# Shaping a nanobody against a PilZ domain

The target is a PilZ domain-containing protein from Nitrospirota, and the sequence used here may be just one domain of it. The site is a patch of beta strands and neighbouring loops.

Target sequence: MEGRKHTRFAVQLPVSFSGDQLSDGGTILNVSAEGCAITSDTVVGVAVYLQLTMQLREREEPVQVDLAAVRWVSKSRFGVEFIKIRPEEGERLKKFVKVLESTT

Starting nanobody: QVQLVESGGGLVQAEGSLRLSCLVSGDSFSLRHYGWYRQAPGKQREFVARILFNGGTKYADSVRGRFTISKDNSKKTLYLQMGSLQPEDTAVYYCRLLANRIYWGQGTQVTVSS

Predicted starting complex, target first:
Amino acid sequence: MEGRKHTRFAVQLPVSFSGDQLSDGGTILNVSAEGCAITSDTVVGVAVYLQLTMQLREREEPVQVDLAAVRWVSKSRFGVEFIKIRPEEGERLKKFVKVLESTT
Amino acid sequence: QVQLVESGGGLVQAEGSLRLSCLVSGDSFSLRHYGWYRQAPGKQREFVARILFNGGTKYADSVRGRFTISKDNSKKTLYLQMGSLQPEDTAVYYCRLLANRIYWGQGTQVTVSS
């Protein structure tokens, strides 16, 4: 068990991320209301904080996460916990995750 | 089923220009990250430029200001405009797609003569 409180759903969605001295992109491999796993060429460190821009649906505005913490790193993958999300963005994320729940 | 096909390479004199193209098939183009890498003889493949799904670009220090990456979603084509070319830019140039895994094209040769 990875200690998560919410089910993660397998996806393949684009994401961009930025921090103090980095800005790059990756692919979201799984997502929940509280976090996601990302694959990328860019090396990130554990406990690094990132801003995320997640394209969850093709024809909608990307969802913004103002602060996400890198909790683990394994090769080209890392996992983040969403720390700070504006309420409207958070509702968009929760709605998307509910759609994944109802279709799996 | 994903295919990346580069074109536009060739022989060019120093200070010249070339535009590389990469046609992408077998996948949705507009919501992906793409890049150009190159490999000179006897060297490892190195990063040149990349463009994110939302248009954000990044360049290797050695090409910044001389090369421009762009894409045309309607043509499913990635471009690399290369200017002020130098002999050190001689390499095979590869188109790269980052999705759930990395996909590479077969490459196109760029040779810059002095």

Residues are numbered sequentially along each chain, with no antibody scheme. All structures are computer models, and their binding effects are predicted rather than measured.

At the start, the nanobody's H33, in CDR1, hydrogen-bonds to the backbone of target V15 and G26. In CDR2, R50 forms a salt bridge with target D24, while F53 covers target P14, V15, S16 and Q55. CDR3 reaches target Q12, T27 and D41. Each step makes one or more swaps in the best nanobody so far, called the parent.

## Step 1: L52I

With L52I in CDR2, predicted affinity is about the same. Isoleucine rests against target D24 and G25 just as leucine does, and R50 gains a salt bridge to target D41 without evident benefit. The parent keeps leucine.

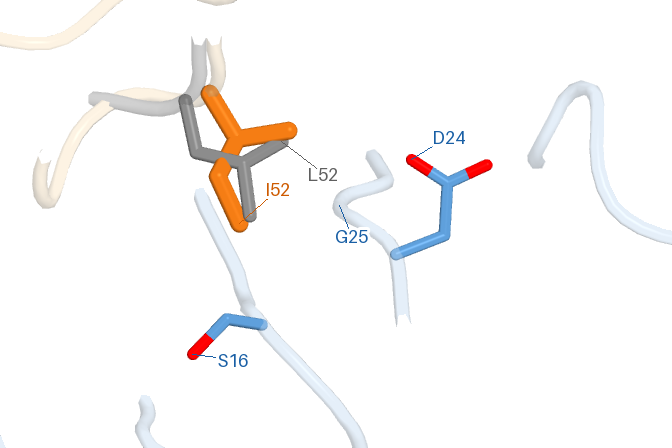
L52I beside target S16, D24 and G25, with the old side chain gray, the new one orange and target residues blue. Only one of the repeated predictions is pictured each time, with dashes for its possible hydrogen bonds; the description keeps to bonds found in a majority of the models.

## Step 2: L52Y

L52Y makes the modelled interface deteriorate sharply, and the nanobody can no longer be placed reliably. Leucine's spot against target D24 and G25 may be too tight for an aromatic ring.

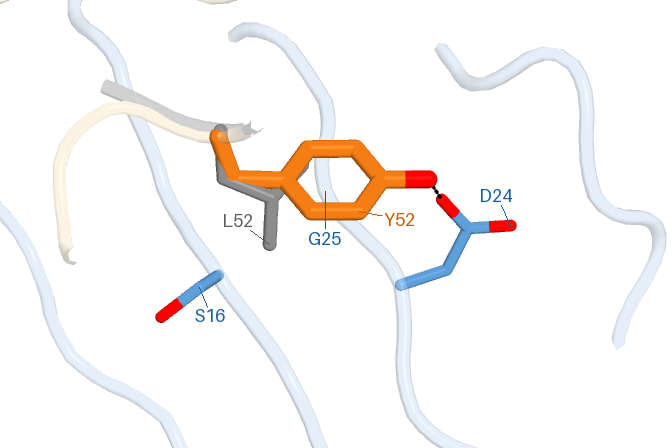
L52Y near target S16, D24 and G25.

## Step 3: S28T/A99Y

Pairing S28T in CDR1 with A99Y in CDR3 gives higher predicted affinity. T28 touches target E58, where serine had no lasting contact. Y99 keeps alanine's backbone hydrogen bond to target T27, adds a hydrogen bond to target D24, and lies over target G25, G26 and D41.

Glycines leave a flat surface that plausibly suits a ring, though either swap could be responsible. This becomes the parent.

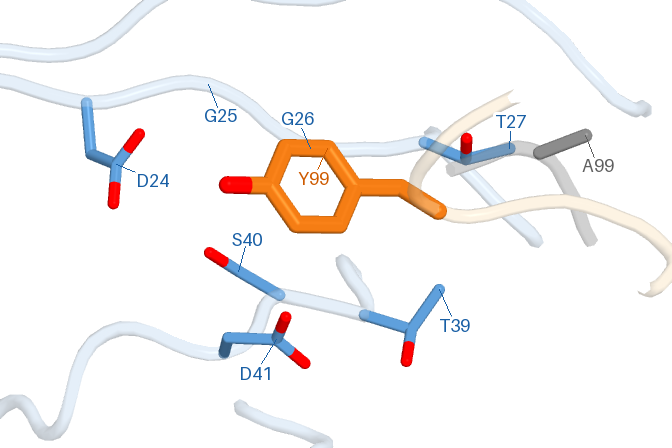
A99Y with target D24, G25, G26, T27 and D41.

## Step 4: R32L

Predicted affinity is lower with R32L in CDR1. Arginine only grazes target Q12, and leucine finds no stable partner, while the nanobody's Y37 and R50 gain polar contacts with target D41. The contacts do not explain the drop, though losing a positive charge near an acidic site may matter.

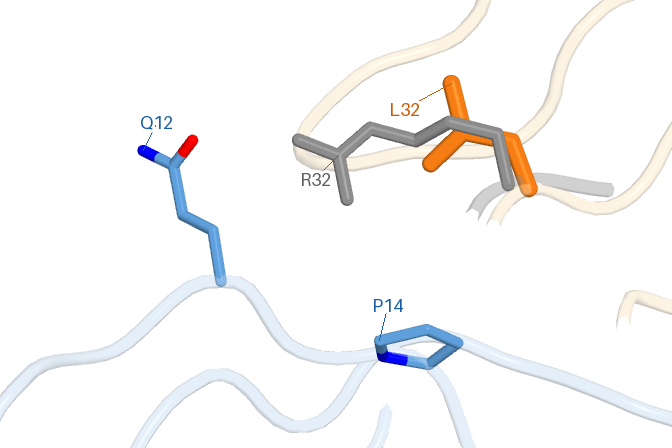
R32L near target Q12 and P14.

## Step 5: N54H

N54H in CDR2 leaves predicted affinity essentially unchanged. Histidine preserves the hydrogen bond to target S16 and also leans against that residue. Meanwhile F53 loses target S16 and L31 loses target Q55, so gains and losses may cancel. The parent retains asparagine.

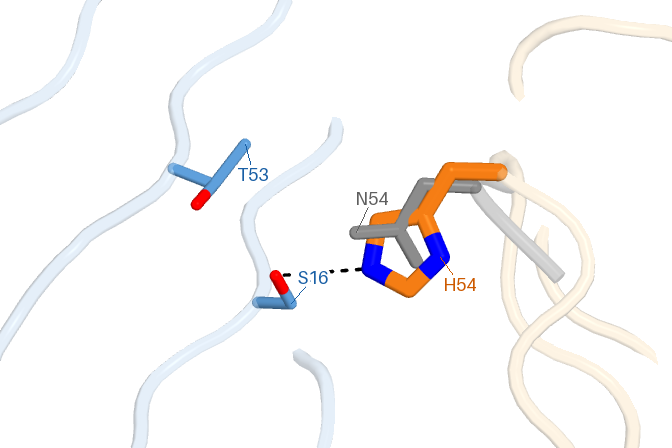
N54H with target S16 and T53.

## Step 6: S30T/F53L

Under S30T/F53L, the modelled interface deteriorates badly, leaving no dependable binding position. In the parent, S30 in CDR1 merely brushes target E58, whereas F53 spans target P14, V15, S16, T53 and Q55. Losing that broad ring is the likelier cause, but the swaps are not tested separately.

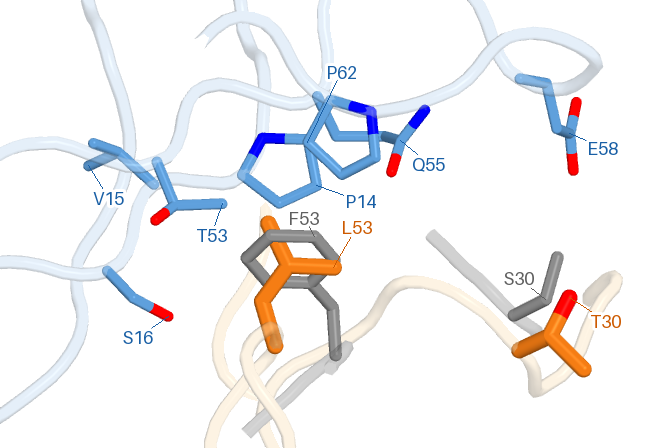
F53L and S30T among target P14, V15, S16, T53, Q55 and E58.

## Step 7: F53Y/N100D

F53Y together with N100D in CDR3 lowers predicted affinity. D100 turns a faint contact with target Q12 into a hydrogen bond and closer packing. However, Y53 retains only target P14 and Q55, and L31 loses target Q55. The added hydroxyl may keep the ring from seating fully, or the new negative charge may be unwelcome.

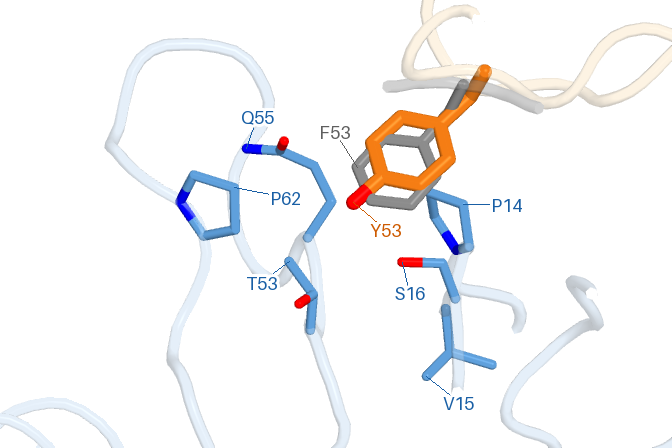
F53Y against target P14, V15, S16, T53 and Q55.

## Step 8: T28A/S30Y/Y99F

The modelled interface deteriorates with T28A/S30Y/Y99F. A28 gives up target E58, which Y30 now touches and hydrogen-bonds. F99 still covers target G25, G26 and D41 and adds S40, but lacks the hydroxyl to bond with target D24. That lost bond may contribute, although three swaps share the result.

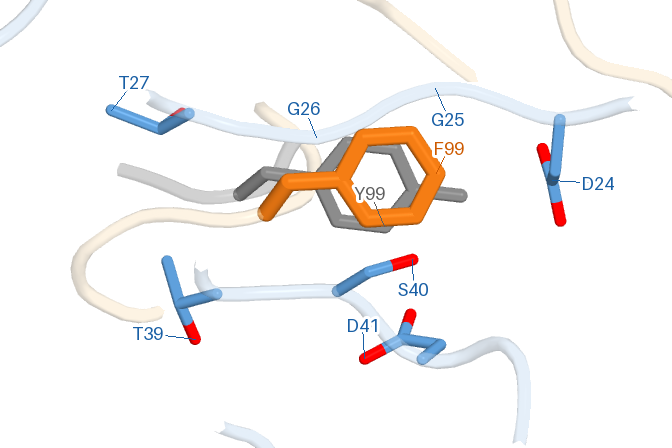
Y99F with target D24, G25, G26, T27, S40 and D41.

## Step 9: R50W/L52F

Predicted affinity is far lower for R50W/L52F, and no trustworthy arrangement emerges. Tryptophan cannot replace arginine's salt bridge to target D24. Phenylalanine may also crowd target D24 and G25, as suspected for tyrosine in step 2.

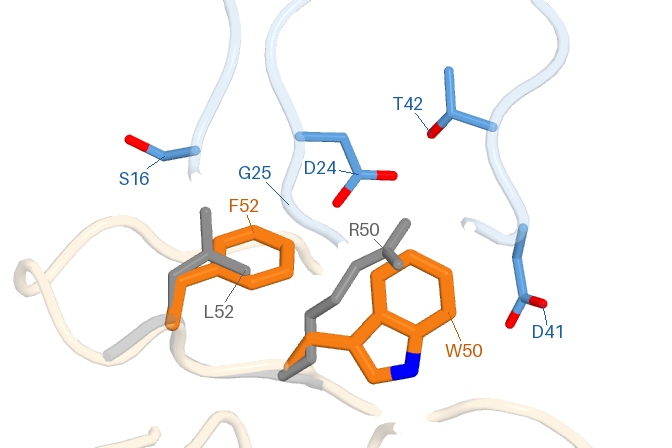
R50W and L52F laid onto the parent's pose, near target D24, G25, D41 and T42.

## Step 10: N54G/K58E

N54G/K58E, both in CDR2, sends predicted affinity much lower, with the nanobody's placement uncertain. Glycine removes the side chain that hydrogen-bonds to target S16. K58 only skims target D24, but a glutamate there could repel it.

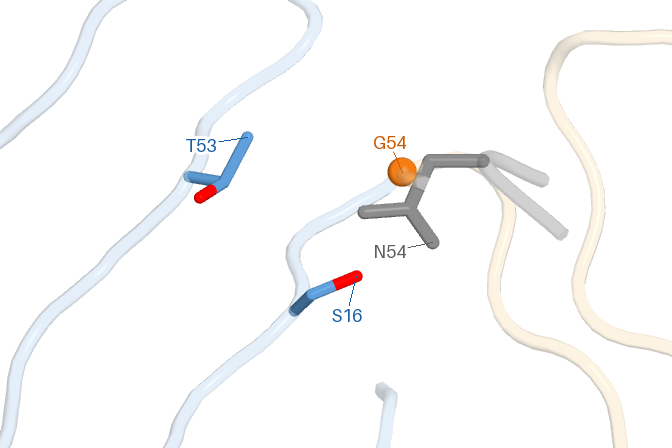
N54G near target S16 and T53.

## Step 11: L31S/Y99I

With L31S in CDR1 and Y99I, the modelled interface deteriorates. S31 keeps target Q55 but loses E58, to which the nanobody's T28 gains a hydrogen bond. I99 trades all of tyrosine's contacts for a light touch on target T27, suggesting that a branched side chain substitutes poorly for the flat ring.

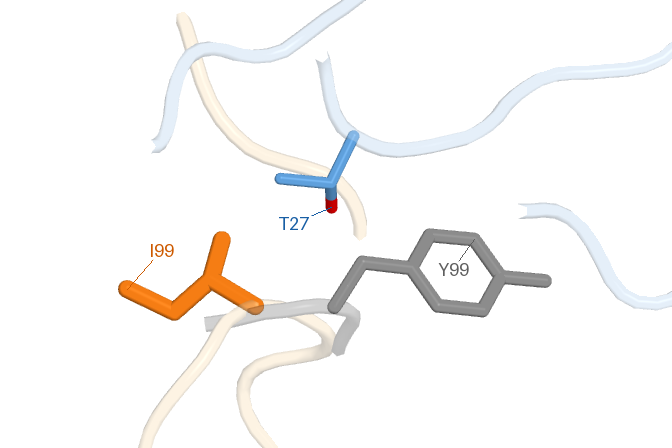
Y99I beside target T27, with the parent laid onto the new pose.

## Step 12: L31Y/L52A/L98N

The modelled interface improves with L31Y/L52A/L98N, and the nanobody shifts on the target. Y31 keeps target Q55, leaves E58, and reaches along the target loop to touch P62 and hydrogen-bond with E61. The smaller A52 holds target D24 but not G25. Position 98, in CDR3, has no persistent contact before or after.

Elsewhere, R32 gains a salt bridge to target E58, and R50 gains one to target D41 plus a hydrogen bond to T42. F53 loses target Q55, and Y99 loses its backbone bond to target T27. The benefit may come from this overall reseating, and all three swaps pass into the new parent.

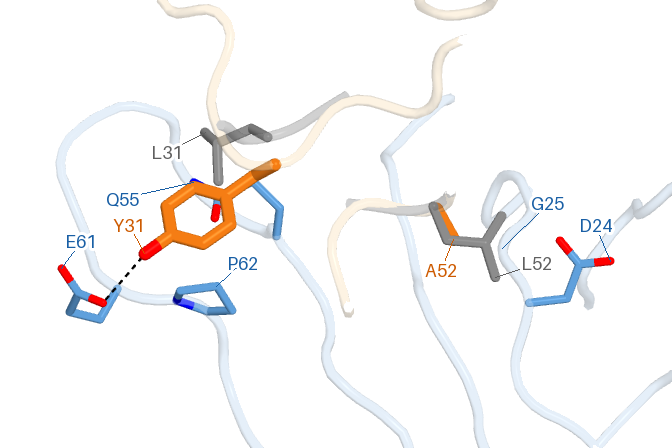
L31Y and L52A with target D24, G25, Q55, E61 and P62, the previous parent laid onto the new pose.

## Step 13: R32F/G56P

R32F with G56P in CDR2 yields far lower predicted affinity. Position 56 stays in slight contact with target S23, but F32 forfeits the salt bridge to target E58. Y31 also loses target E61 and P62, and A52 loses target D24. The salt bridge may hold CDR1 in place, though proline could also distort CDR2.

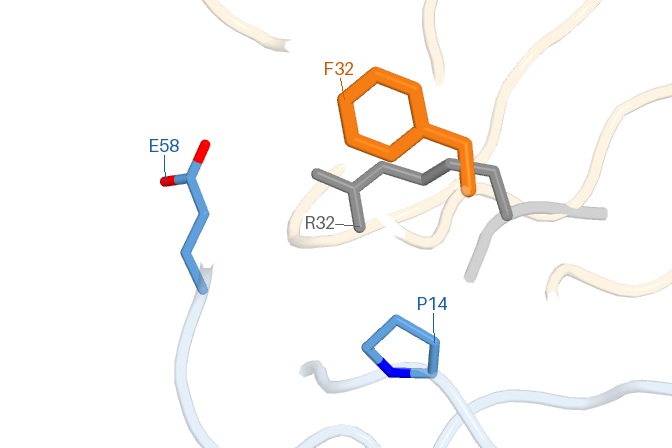
R32F near target P14 and E58.

## Step 14: N100L

Predicted affinity is higher after N100L. A backbone hydrogen bond to target Q12 gives way to leucine nestling against that residue, while N54 loses a bond to the backbone of target F17. Nonpolar contact along the glutamine side chain seems to outweigh those bonds. L100 joins the parent.

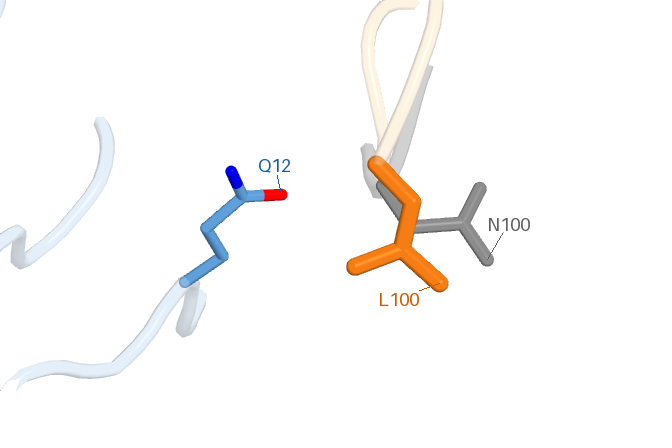
N100L beside target Q12.

## Step 15: R50I/Y99F

The modelled interface deteriorates severely with R50I/Y99F, and the complex has no convincing geometry. Isoleucine cannot supply R50's salt bridge to target D24 or its hydrogen bond to target T42. In this parent, Y99 sits against target P14 and hydrogen-bonds to target E58, so both swaps probably remove polar links.

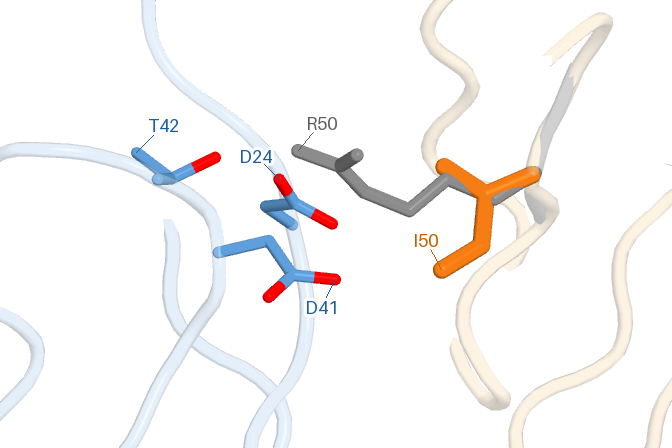
R50I laid onto the parent's pose, near target D24, D41 and T42.

## Step 16: Y31Q/R50L/L100Y

For Y31Q/R50L/L100Y, predicted affinity is much lower and the binding position is unresolved. The swaps remove the ring by target Q55, E61 and P62, erase the charge facing target D24, and add bulk beside target Q12. Any of these could contribute.

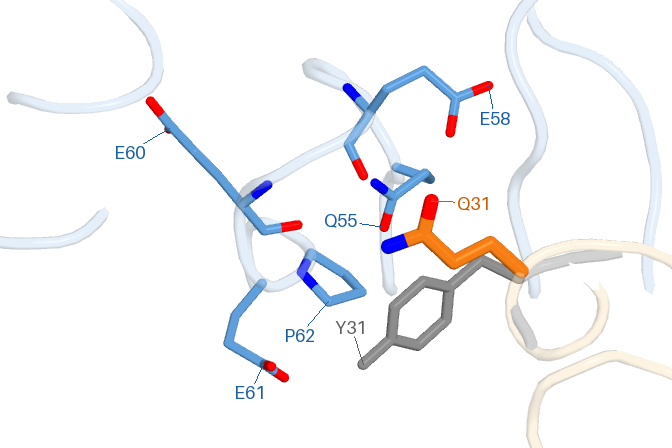
Y31Q laid onto the parent's pose, near target Q55, E58, E61 and P62.

## Step 17: A52L/F53Y/N54D

A52L/F53Y/N54D makes the modelled interface deteriorate steeply, with no reliable fit. Leucine restores bulk beside target D24, and tyrosine alters the ring covering target P14 to S16. Aspartate puts a negative charge where N54 touches target S16 and bonds to S23, perhaps too near the target's D24. Their individual effects cannot be separated.

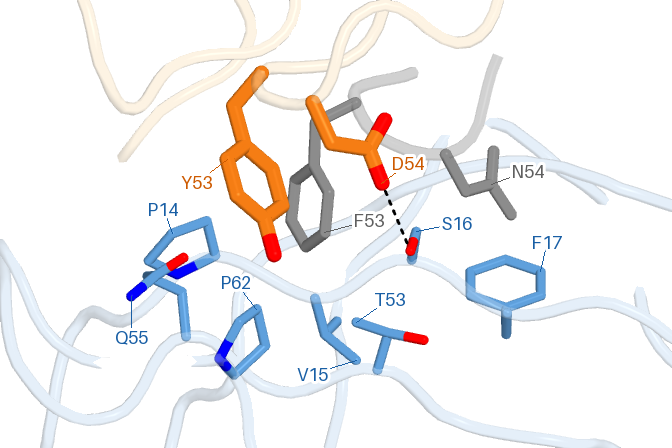
F53Y and N54D among target P14, V15, S16, F17 and T53.

## The resulting nanobody

The best design is the parent from step 14, carrying S28T/L31Y/L52A/L98N/A99Y/N100L. Its predicted affinity is far higher than the starting nanobody's, and its interface is modelled with confidence.

Final sequence: QVQLVESGGGLVQAEGSLRLSCLVSGDTFSYRHYGWYRQAPGKQREFVARIAFNGGTKYADSVRGRFTISKDNSKKTLYLQMGSLQPEDTAVYYCRLNYLRIYWGQGTQVTVSS

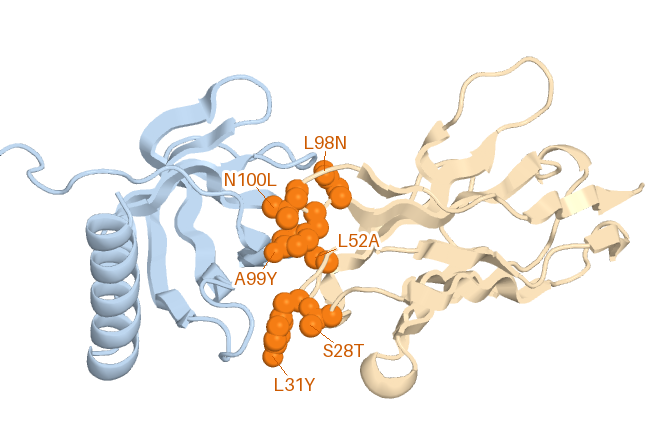
The final complex, with the target pale blue, the nanobody pale orange and side chains that differ from the start as orange spheres.

## What this target wants

The predictions favor positive charges facing the target's acids, with the nanobody's R50 at target D24 and R32 at target E58. Across the strands, they favor phenylalanine at 53 over target P14 to S16 and a neutral hydrogen-bonding side chain at 54. H33 bonds to the target backbone in both the starting and final models, but is never varied.

Around that core, the preferred nanobody has tyrosines at 31 and 99, each offering a ring and a hydrogen bond, threonine at 28 by target E58, and leucine at 100 against target Q12. Position 52 appears to need a small or aliphatic side chain.

The predictions argue against aromatics at 52, replacing R32, R50, F53 or Y99, and adding acidic residues to CDR2. Much of this rests on combined swaps, with the most direct evidence being for leucine at 100, against tyrosine at 52, and for arginine over leucine at 32.